An exposed tryptophan sits on a helix of this target, flanked by acidic side chains. That pairing sets the puzzle: a binder must offer something greasy to the ring and something positively charged or hydrogen-bonding to its neighbors. The target is a NIPSNAP family protein from Actinomycetes, and the binder is a nanobody. Everything here, structures and binding outcomes alike, is computed from predicted interfaces; nothing has been measured.

Target sequence: MSAPDTHPPQLELRRYHAVSGRYEALLDRFEQHTLGLFTRHHMTSLGYWTPENEPDVLVYLLRHDGDPTENWAAFQDDPEWQRVKELTTADGPLTVSIESTFLRETRLNESLPA
Starting nanobody: QVQLVESGGGLVRPGGSLRLSCAASGSISNIISMGWYRQAPGKQRELVARISISGTTYYADSVKGRFTISRDNAKNAVYLQMNSLKPEDTAVYYCNAGDLNLDGERYWGQGTQVTVSS

Predicted structure:
């Protein structure tokens, strides 16, 4: 039997800095396309935010089921994503930078009030 | 910037074998996968095989059982062993690397021709 490698769910914090004037286009791409593609590729959105003092920044938290590197690789090889990226960046990129940080739980989560 | 250098293409008879190689250099710390696409004349480029940095592999149905992708972690290189080649496998094969940054560039090699002909 090919038992799957069981990976504990991993949390990933991502931070996109939108090109000036393109923040709303970035949100539109997420709403219309990216959120569904995440679900297809085993990435569950936990929330989306913009820092109060950084109006062009999108911050979000993903939970990965399975191997995050395979999840992202499969996402990037998805022809639907390739088409969407090509179309939405035809006049230039939507982001100037993207940061990714993988997070592990601390013991403090066990101490949170119920 | 990432540079991909391919080698190993050529002319082979049906049923023969070739081994493609691709090495990555440059700013490679965010690369999460490497693999191979191919494009035959008049057709769209298609994914052939991929291997993630964790070692998970993917193969197109048309090549399963005949092609094997492997990775040399020390050299940041991938290899595609192509066995039982068919005329339908004739294409330009492009090494490709994926980056953790969603809007980042997909990196492509210059391509290497594989021709399967009697």
């Amino acid at each position: 039997m090919s038992a799957p490698d069981t990976h504990p769910p991993q949390l990933e914090l991502r931070r996109y800095h939108a090109v000036s004037g393109r923040y709303e286009a970035l949100l539109d791409r997420f709403e219309q396309h990216t959120l569904g593609l995440f679900t297809r590729h085993h990435m569950t959105s936990l929330g989306y935010w913009t820092p109060e003092n950084e109006p062009d920044v999108l911050v979000y938290l993903l939970r990965h089921d399975g191997d995050p590197t395979e999840n992202w690789a499969a996402f990037q090889d998805d022809p639907e994503w390739q088409r969407v990226k090509e179309l939405t960046t035809a006049d230039g990129p939507l982001t100037v930078s993207i940061e990714s940080t993988f997070l592990r739980e601390t013991r403090l989560n066990e101490s949170l009030p119920a | 910037q990432v540079q991909l250098v391919e080698s190993g293409g050529g002319l082979v008879r049906p049923g023969g074998s070739l081994r493609l190689s691709c090495a990555a250099s440059g700013s490679i710390s965010n690369i999460i996968s490497m693999g191979w696409y191919r494009q035959a004349p008049g057709k769209q480029r298609e994914l052939v095989a991929r291997i993630s940095i964790s070692g998970t592999t993917y193969y197109a149905d048309s090549v399963k059982g005949r092609f094997t992708i492997s990775r040399d972690n020390a050299k940041n290189a991938v290899y595609l062993q192509m066995n039982s080649l068919k005329p339908e496998d004739t294409a330009v094969y492009y090494c490709n690397a994926g980056d953790l940054n969603l809007d980042g560039e997909r990196y492509w090699g210059q391509g290497t021709q594989v021709t399967v002909s009697s």

The tryptophan is the target's W72, with E70 and D77 close by on the helices. In the starting design, the binder's I32, L100 and L102 rest against W72, R50 forms salt bridges with E70 and D77, and D103 forms one with the target's R29. This is the first working design. Each variant below is compared with the working design of its moment.

## Variant 1: positions 52 and 99

What happens with S to T at position 52, in CDR2, and D to F at position 99, in CDR3? S52 only grazes the target's D67, T69 and E70. D99 uses its backbone to hydrogen-bond Q76.

Result: the predicted effect is positive, and both substitutions are carried forward. T52 now rests against E70, while F99 keeps the backbone bond to Q76. Removing an acid from a site rich in acids may help, but the pair was tested together, so neither substitution can claim the gain.

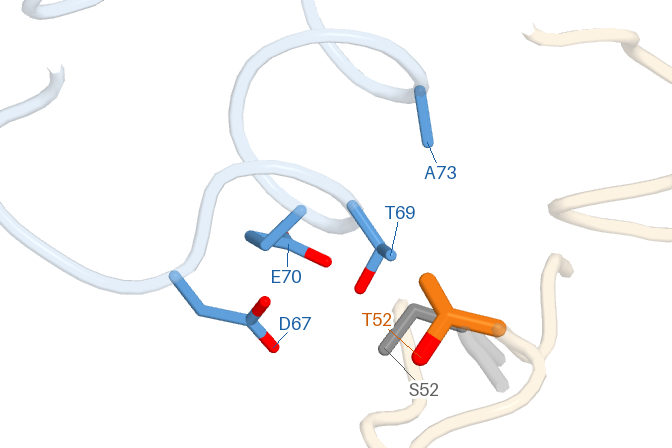
S to T at position 52 near the target's D67, T69, E70 and A73, with the old side chain in gray, the new one in orange and target residues in blue. Only one of the repeated predictions is pictured each time, with dashes for its possible hydrogen bonds; the description keeps to bonds found in a majority of the models.

## Variant 2: positions 56 and 99

Does the site accept more grease, with T to L at position 56 and F to I at position 99? T56, in CDR2, lightly touches D67 and E70; F99 holds Q76 through its backbone.

Result: this variant is inferior by the score, and the working design stays. L56 leans on E70 and I99 keeps the backbone bond, but L100 loses its own backbone bond to R14 and its contact with F102. A nonpolar leucine is probably a poor partner for an acid, though the two substitutions are not separated.

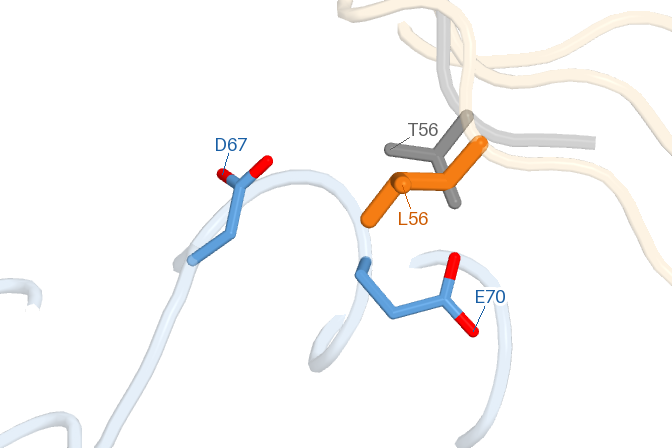
T to L at position 56 beside the target's D67 and E70.

## Variant 3: positions 32 and 100

Can the contact with W72 be redistributed, with I to S at position 32 in CDR1 and L to W at position 100 in CDR3? I32 sits against W72. L100 touches W72, S100 and F102 of the target, and its backbone bonds to R14.

Result: the pair is predicted to destabilize the complex strongly, so it is dropped. W100 keeps the R14 bond and reaches T69, W72 and F102, but S32 leaves W72, and R50 loses its salt bridge with E70. Small, polar serine likely gives up nonpolar contact that the larger tryptophan does not make good.

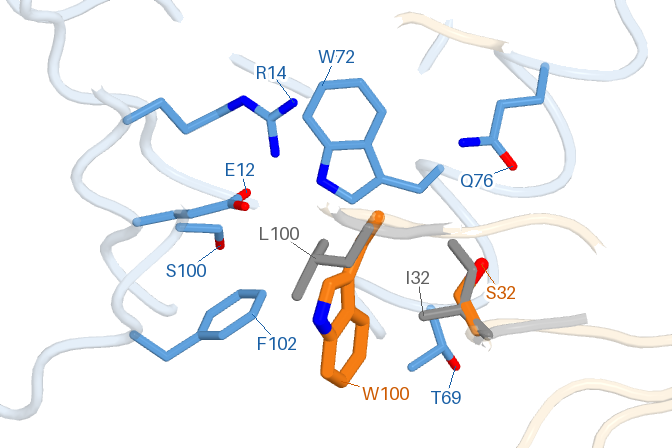
L to W at position 100 and I to S at position 32, with the target's E12, R14, T69, W72, Q76, S100 and F102.

## Variant 4: positions 50, 99 and 106

How much depends on the two arginines? The substitutions are R to H at position 50, F to H at position 99 and R to M at position 106. R50 forms salt bridges with E70 and D77 and lies against A73 and D77; R106, in CDR3, forms another with D77; F99 bonds to Q76 by its backbone.

Result: predicted affinity decreases sharply, and the working design is unchanged. The model settles on no trustworthy placement, so new contacts cannot be read. Weakened positive charge opposite two acids is a plausible cause, shared among three substitutions.

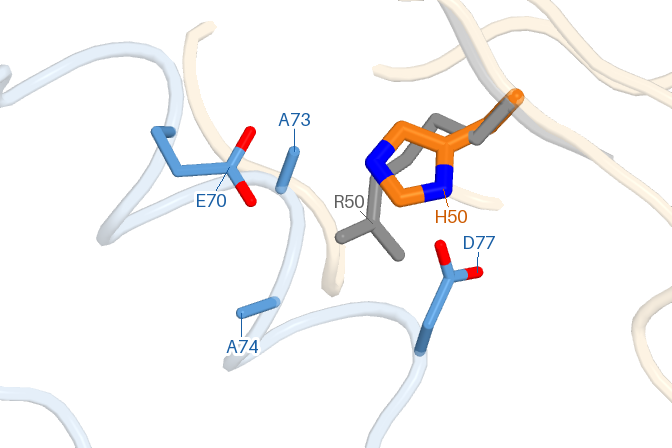
R to H at position 50, laid onto the earlier design's pose, near the target's E70, A73, A74 and D77.

## Variant 5: position 103

What if a single charge goes, with D to Q at position 103 in CDR3? D103 forms a salt bridge with R29, bonds to K85 through its backbone and touches K85 and I98.

Result: the effect is predicted to be strongly negative, and D103 stays. Q103 turns to Y16, W72 and W81, with a hydrogen bond to Y16. Neutral glutamine cannot form a salt bridge with R29, which probably matters; here the loss belongs to one substitution alone.

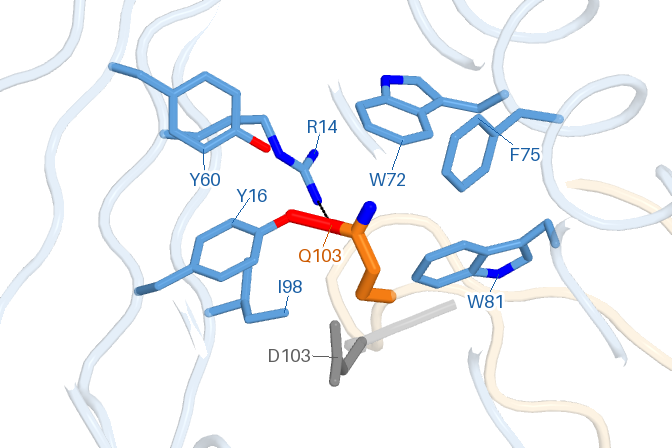
D to Q at position 103 among the target's R14, Y16, Y60, W72, F75, W81 and I98.

## Variant 6: positions 33, 53 and 104

Is there room for S to E at position 33, I to V at position 53 and G to F at position 104? S33, in CDR1, brushes A73; I53, in CDR2, rests on T69; G104, in CDR3, lies lightly near Q76, W81 and K85.

Result: the variant is far inferior by the score and is not kept. Its predicted arrangement is too uncertain to interpret. An added acid near an acidic surface and a bulky ring in place of glycine are both reasonable suspects, but nothing separates them.

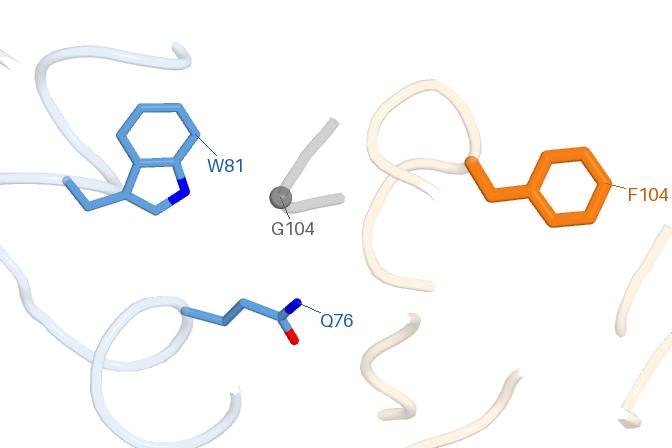
G to F at position 104, laid onto the earlier design's pose, near the target's Q76 and W81.

## Variant 7: positions 33, 50 and 104

Would gentler changes pass: S to T at position 33, R to S at position 50 and G to V at position 104? S33 and G104 make only light contact, while R50 holds E70 and D77 by salt bridges.

Result: the complex is predicted to be strongly destabilized, and the working design stands. No reliable new contacts emerge. Serine carries no charge to answer the two acids, a likely contributor, though not a proven one.

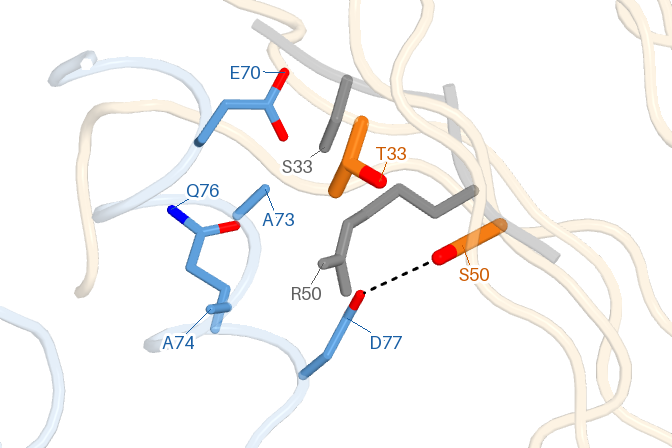
R to S at position 50 and S to T at position 33, with the target's E70, A73, A74, Q76 and D77.

## Variant 8: positions 50, 54 and 99

Could grease replace charge, with R to I at position 50, S to Q at position 54 and F to Y at position 99? R50 has its two salt bridges, S54 in CDR2 hydrogen-bonds D67 and T69, and F99 bonds to Q76 by its backbone.

Result: predicted affinity falls steeply, so nothing is carried forward. The modelled pose is again unreliable. Isoleucine, like serine, cannot pair with the acids, which may explain part of the drop.

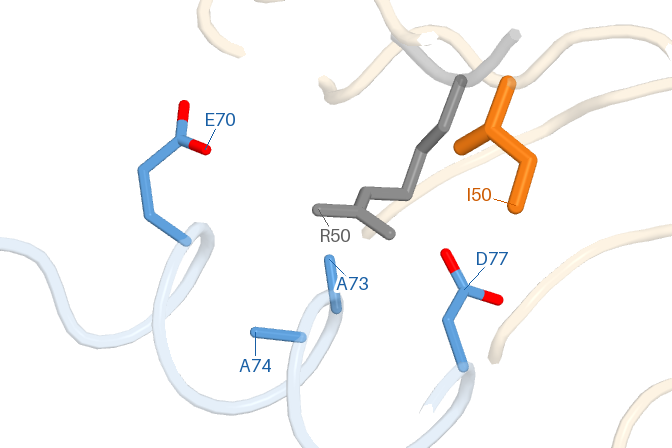
R to I at position 50 near the target's E70, A73, A74 and D77.

## Variant 9: positions 100 and 104

Can L to Y at position 100 and G to K at position 104 add polar contacts? L100 touches W72, S100 and F102 and bonds to R14 through its backbone; G104 makes only light contact.

Result: the predicted effect is negative, though less severe than in several earlier variants, and the working design remains. Y100 keeps R14, W72 and F102 and gains a hydrogen bond to T69. K104 bonds to K85 by its backbone, but D103 loses its bond to K85 and E105 its salt bridge there. Placing a positive lysine near K85 may be unfavorable.

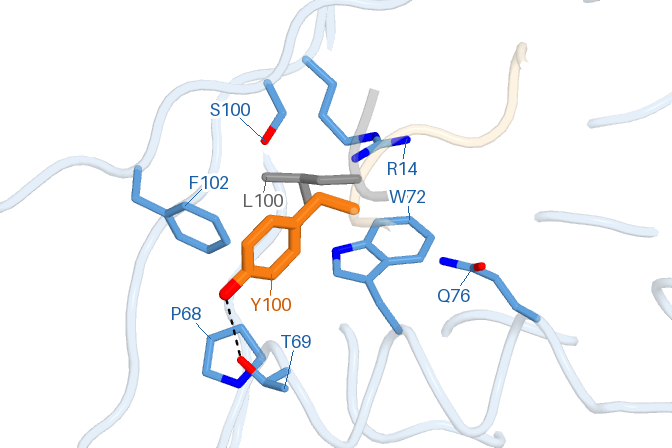
L to Y at position 100 near the target's R14, P68, T69, W72, Q76, S100 and F102.

## Variant 10: position 56

What does removing a side chain do, with T to G at position 56? T56 only skims D67 and E70.

Result: this variant is superior by the score and becomes the working design. G56 hydrogen-bonds E70 through its backbone, and T52 gains a bond to E70 as well. R50 gives up E70 but keeps D77. Small glycine probably lets the loop approach the acid more closely, and the gain rests on this substitution alone.

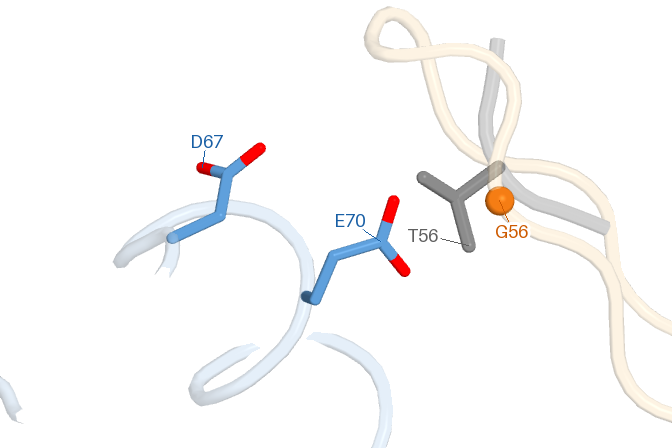
T to G at position 56 beside the target's D67 and E70.

## Variant 11: positions 31, 54 and 106

Do three conservative changes matter: I to L at position 31, S to T at position 54 and R to K at position 106? I31, in CDR1, has no steady contact with the target. S54 hydrogen-bonds D67, and R106 forms a salt bridge with D77.

Result: the trio is predicted to stabilize the complex, and all three are carried forward. T54 bonds to both D67 and E70 and also rests on D67 and T69. K106 preserves the salt bridge, and L31 still has no steady contact. Threonine's extra methyl beside its hydroxyl may suit this spot, but credit remains shared.

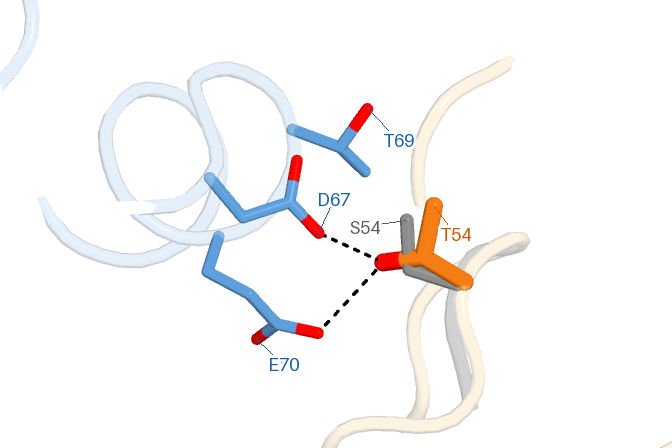
S to T at position 54 with the target's D67, T69 and E70.

## Variant 12: positions 52, 56 and 104

If E70 is acidic, why not offer it lysines, with T to K at position 52 and G to K at position 56, plus G to N at position 104? T52 touches T69 and hydrogen-bonds E70, G56 bonds to E70 by its backbone, and G104 makes light contact.

Result: the predicted effect is strongly negative, and the working design holds. No dependable pose shows where the lysines go. Opposite charge alone evidently does not rescue this combination; size may count against it.

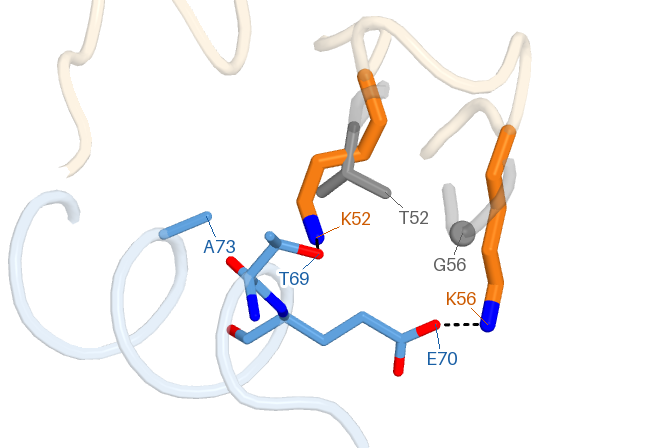
T to K at position 52 and G to K at position 56 near the target's T69, E70 and A73.

## Variant 13: positions 32 and 98

Would W72 accept an arginine, with I to R at position 32, alongside G to L at position 98? I32 rests on W72; G98, in CDR3, lies lightly by Q76.

Result: by the score this is far inferior, and it is set aside. The new contacts are unresolved. Trading a nonpolar side chain for a charged one at W72 may cost contact, but the leucine at 98 could be equally to blame.

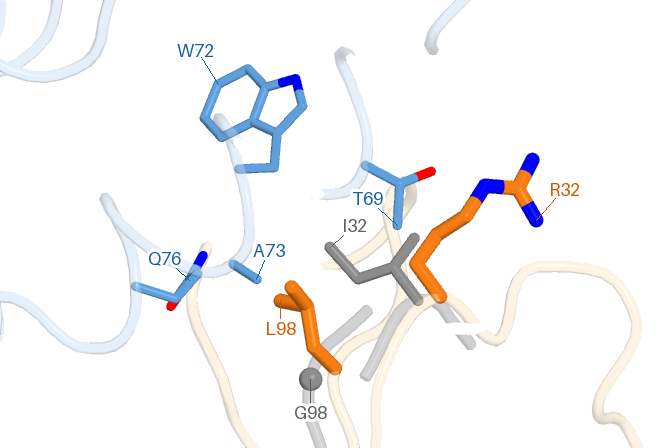
I to R at position 32 and G to L at position 98, with the target's T69, W72, A73 and Q76.

## Variant 14: positions 32 and 50

What if charge and grease trade places, with I to K at position 32 and R to F at position 50? I32 covers W72, while R50 touches A73 and forms a salt bridge with D77.

Result: the swap is predicted to destabilize the complex strongly, and the working design is kept. The model gives no clear new interface. Phenylalanine cannot neutralize D77, a likely part of the problem.

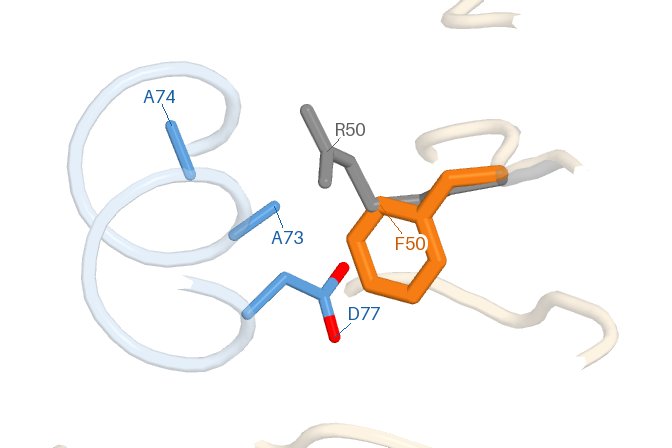
R to F at position 50, laid onto the earlier design's pose, near the target's A73, A74 and D77.

## Variant 15: positions 55, 100 and 104

Can an aromatic ring serve at the center, with L to F at position 100, joined by G to P at position 55 and G to V at position 104? L100 touches W72, S100 and F102; G55, in CDR2, and G104 have only light contacts.

Result: predicted affinity decreases greatly, and none of the three is retained. F100 keeps its backbone bond to R14 and meets P68, T69, W72 and F102. D103, however, loses its bond to K85 and its contact with I98. These modest shifts do not fully explain so large a drop.

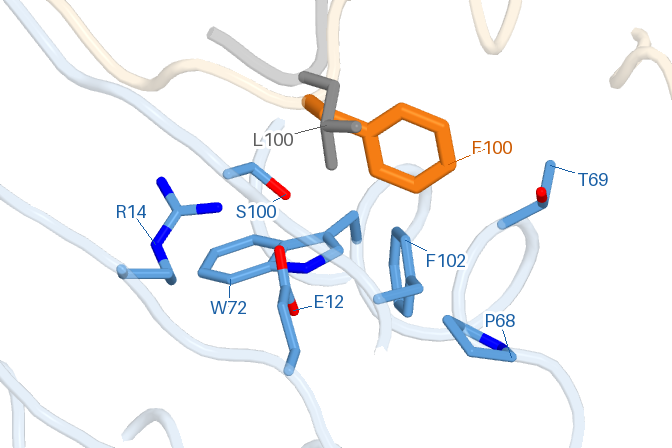
L to F at position 100 among the target's E12, R14, P68, T69, W72, S100 and F102.

## Variant 16: positions 52, 54 and 100

What follows from T to R at position 52, T to A at position 54 and L to S at position 100? T52 bonds to E70, T54 bonds to D67 and E70, and L100 covers W72, S100 and F102.

Result: the effect is predicted to be strongly negative, leaving the working design as it was. No replacement contacts can be trusted. Alanine cannot make a side-chain hydrogen bond and serine offers little nonpolar surface, so either could contribute.

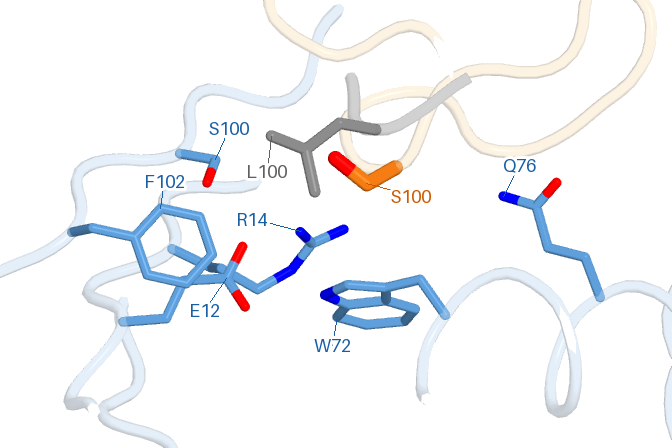
L to S at position 100 near the target's E12, R14, W72, Q76, S100 and F102.

## Variant 17: positions 33, 55 and 103

Can D103 become greasy, with D to L at position 103, S to V at position 33 and G to P at position 55? D103 forms the salt bridge with R29, bonds to K85 by its backbone and touches I98; the other two contribute little contact.

Result: the variant is much inferior by the score and is rejected. Its pose is not well defined. Leucine cannot pair with R29, which agrees with the earlier loss on changing D103 alone.

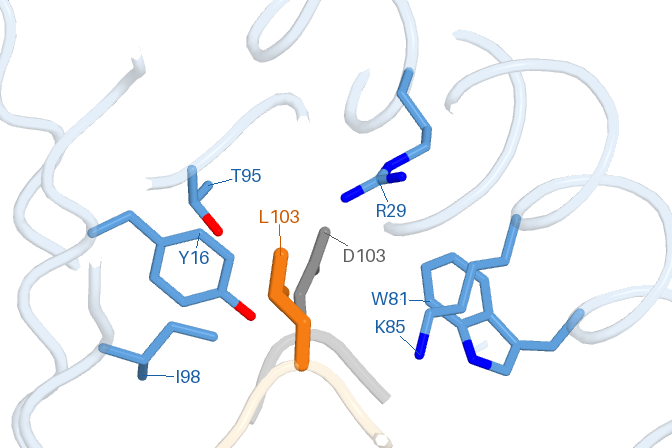
D to L at position 103 with the target's Y16, R29, W81, K85, T95 and I98.

## Variant 18: positions 56 and 104

Does position 56 tolerate an acid, with G to D there and G to P at position 104? G56 bonds to E70 through its backbone, and G104 sits lightly near Q76, W81 and K85.

Result: strong destabilization is predicted, and the working design survives. D56 places a negative charge near D67 and E70, and T52 and T54 lose their bonds to E70. R50 regains its salt bridge with E70, and P104 meets W81. Repulsion between like charges is the likeliest reason, though the proline is not excluded.

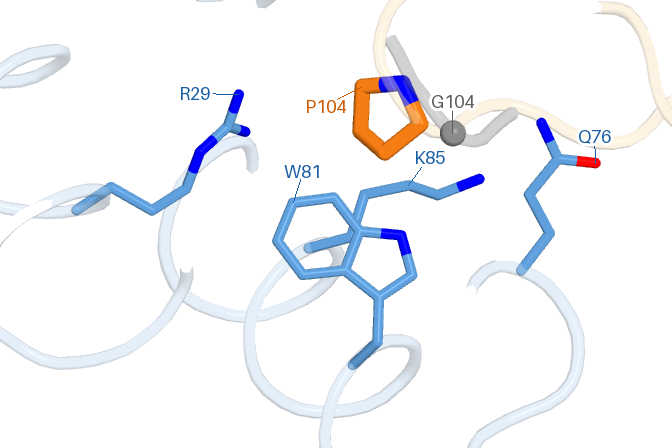
G to P at position 104 near the target's R29, Q76, W81 and K85.

## The overall best

The best design is the one set by variant 11, predicted to be far superior to the start.

Final nanobody: QVQLVESGGGLVRPGGSLRLSCAASGSISNLISMGWYRQAPGKQRELVARITITGGTYYADSVKGRFTISRDNAKNAVYLQMNSLKPEDTAVYYCNAGFLNLDGEKYWGQGTQVTVSS

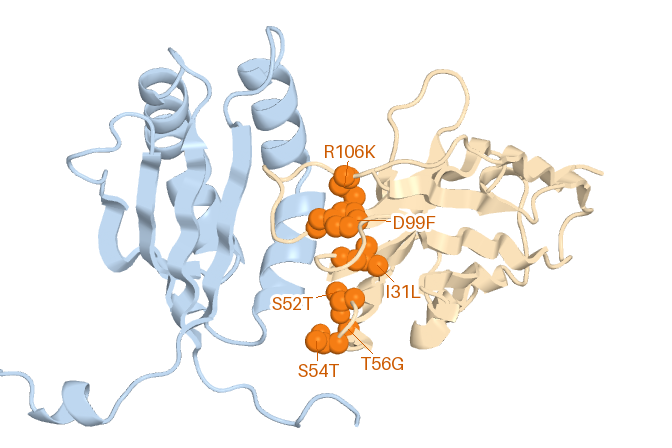
The whole final complex, with the target in pale blue, the binder in pale orange and the side chains that differ from the start as orange spheres.

## What this target wants from a binder

The predictions favor a nonpolar center edged by matched charges. At W72, they favor isoleucine at position 32 and leucine at position 100; every replacement tried there loses, polar or aromatic, though always alongside other changes.

Charge needs the right place. Arginine at position 50 faces D77, and all four replacements, none of them arginine or lysine, sit in strongly losing combinations. At position 106, arginine and lysine both keep a salt bridge with D77. Aspartate at position 103 answers R29, and its case is firmest, because changing it alone is predicted to be very costly.

Around E70 and D67, the predictions favor small, hydrogen-bonding pieces: threonine at 52 and 54, and glycine at 56, the last supported by a test of its own. Leucine, lysine and aspartate at 56 all appear in losing variants. Phenylalanine at 99 belongs to the best design, but its contact is through the backbone, so the value of its ring is unclear.

The advice on what to avoid is more tentative. Replacements for glycine at 55, 98 and 104, and for serine at 33, occur only in losing combinations, so these positions are best left alone until tested singly. Above all, the predictions warn against adding acids beside E70 and D67, or removing the charges that face D77 and R29.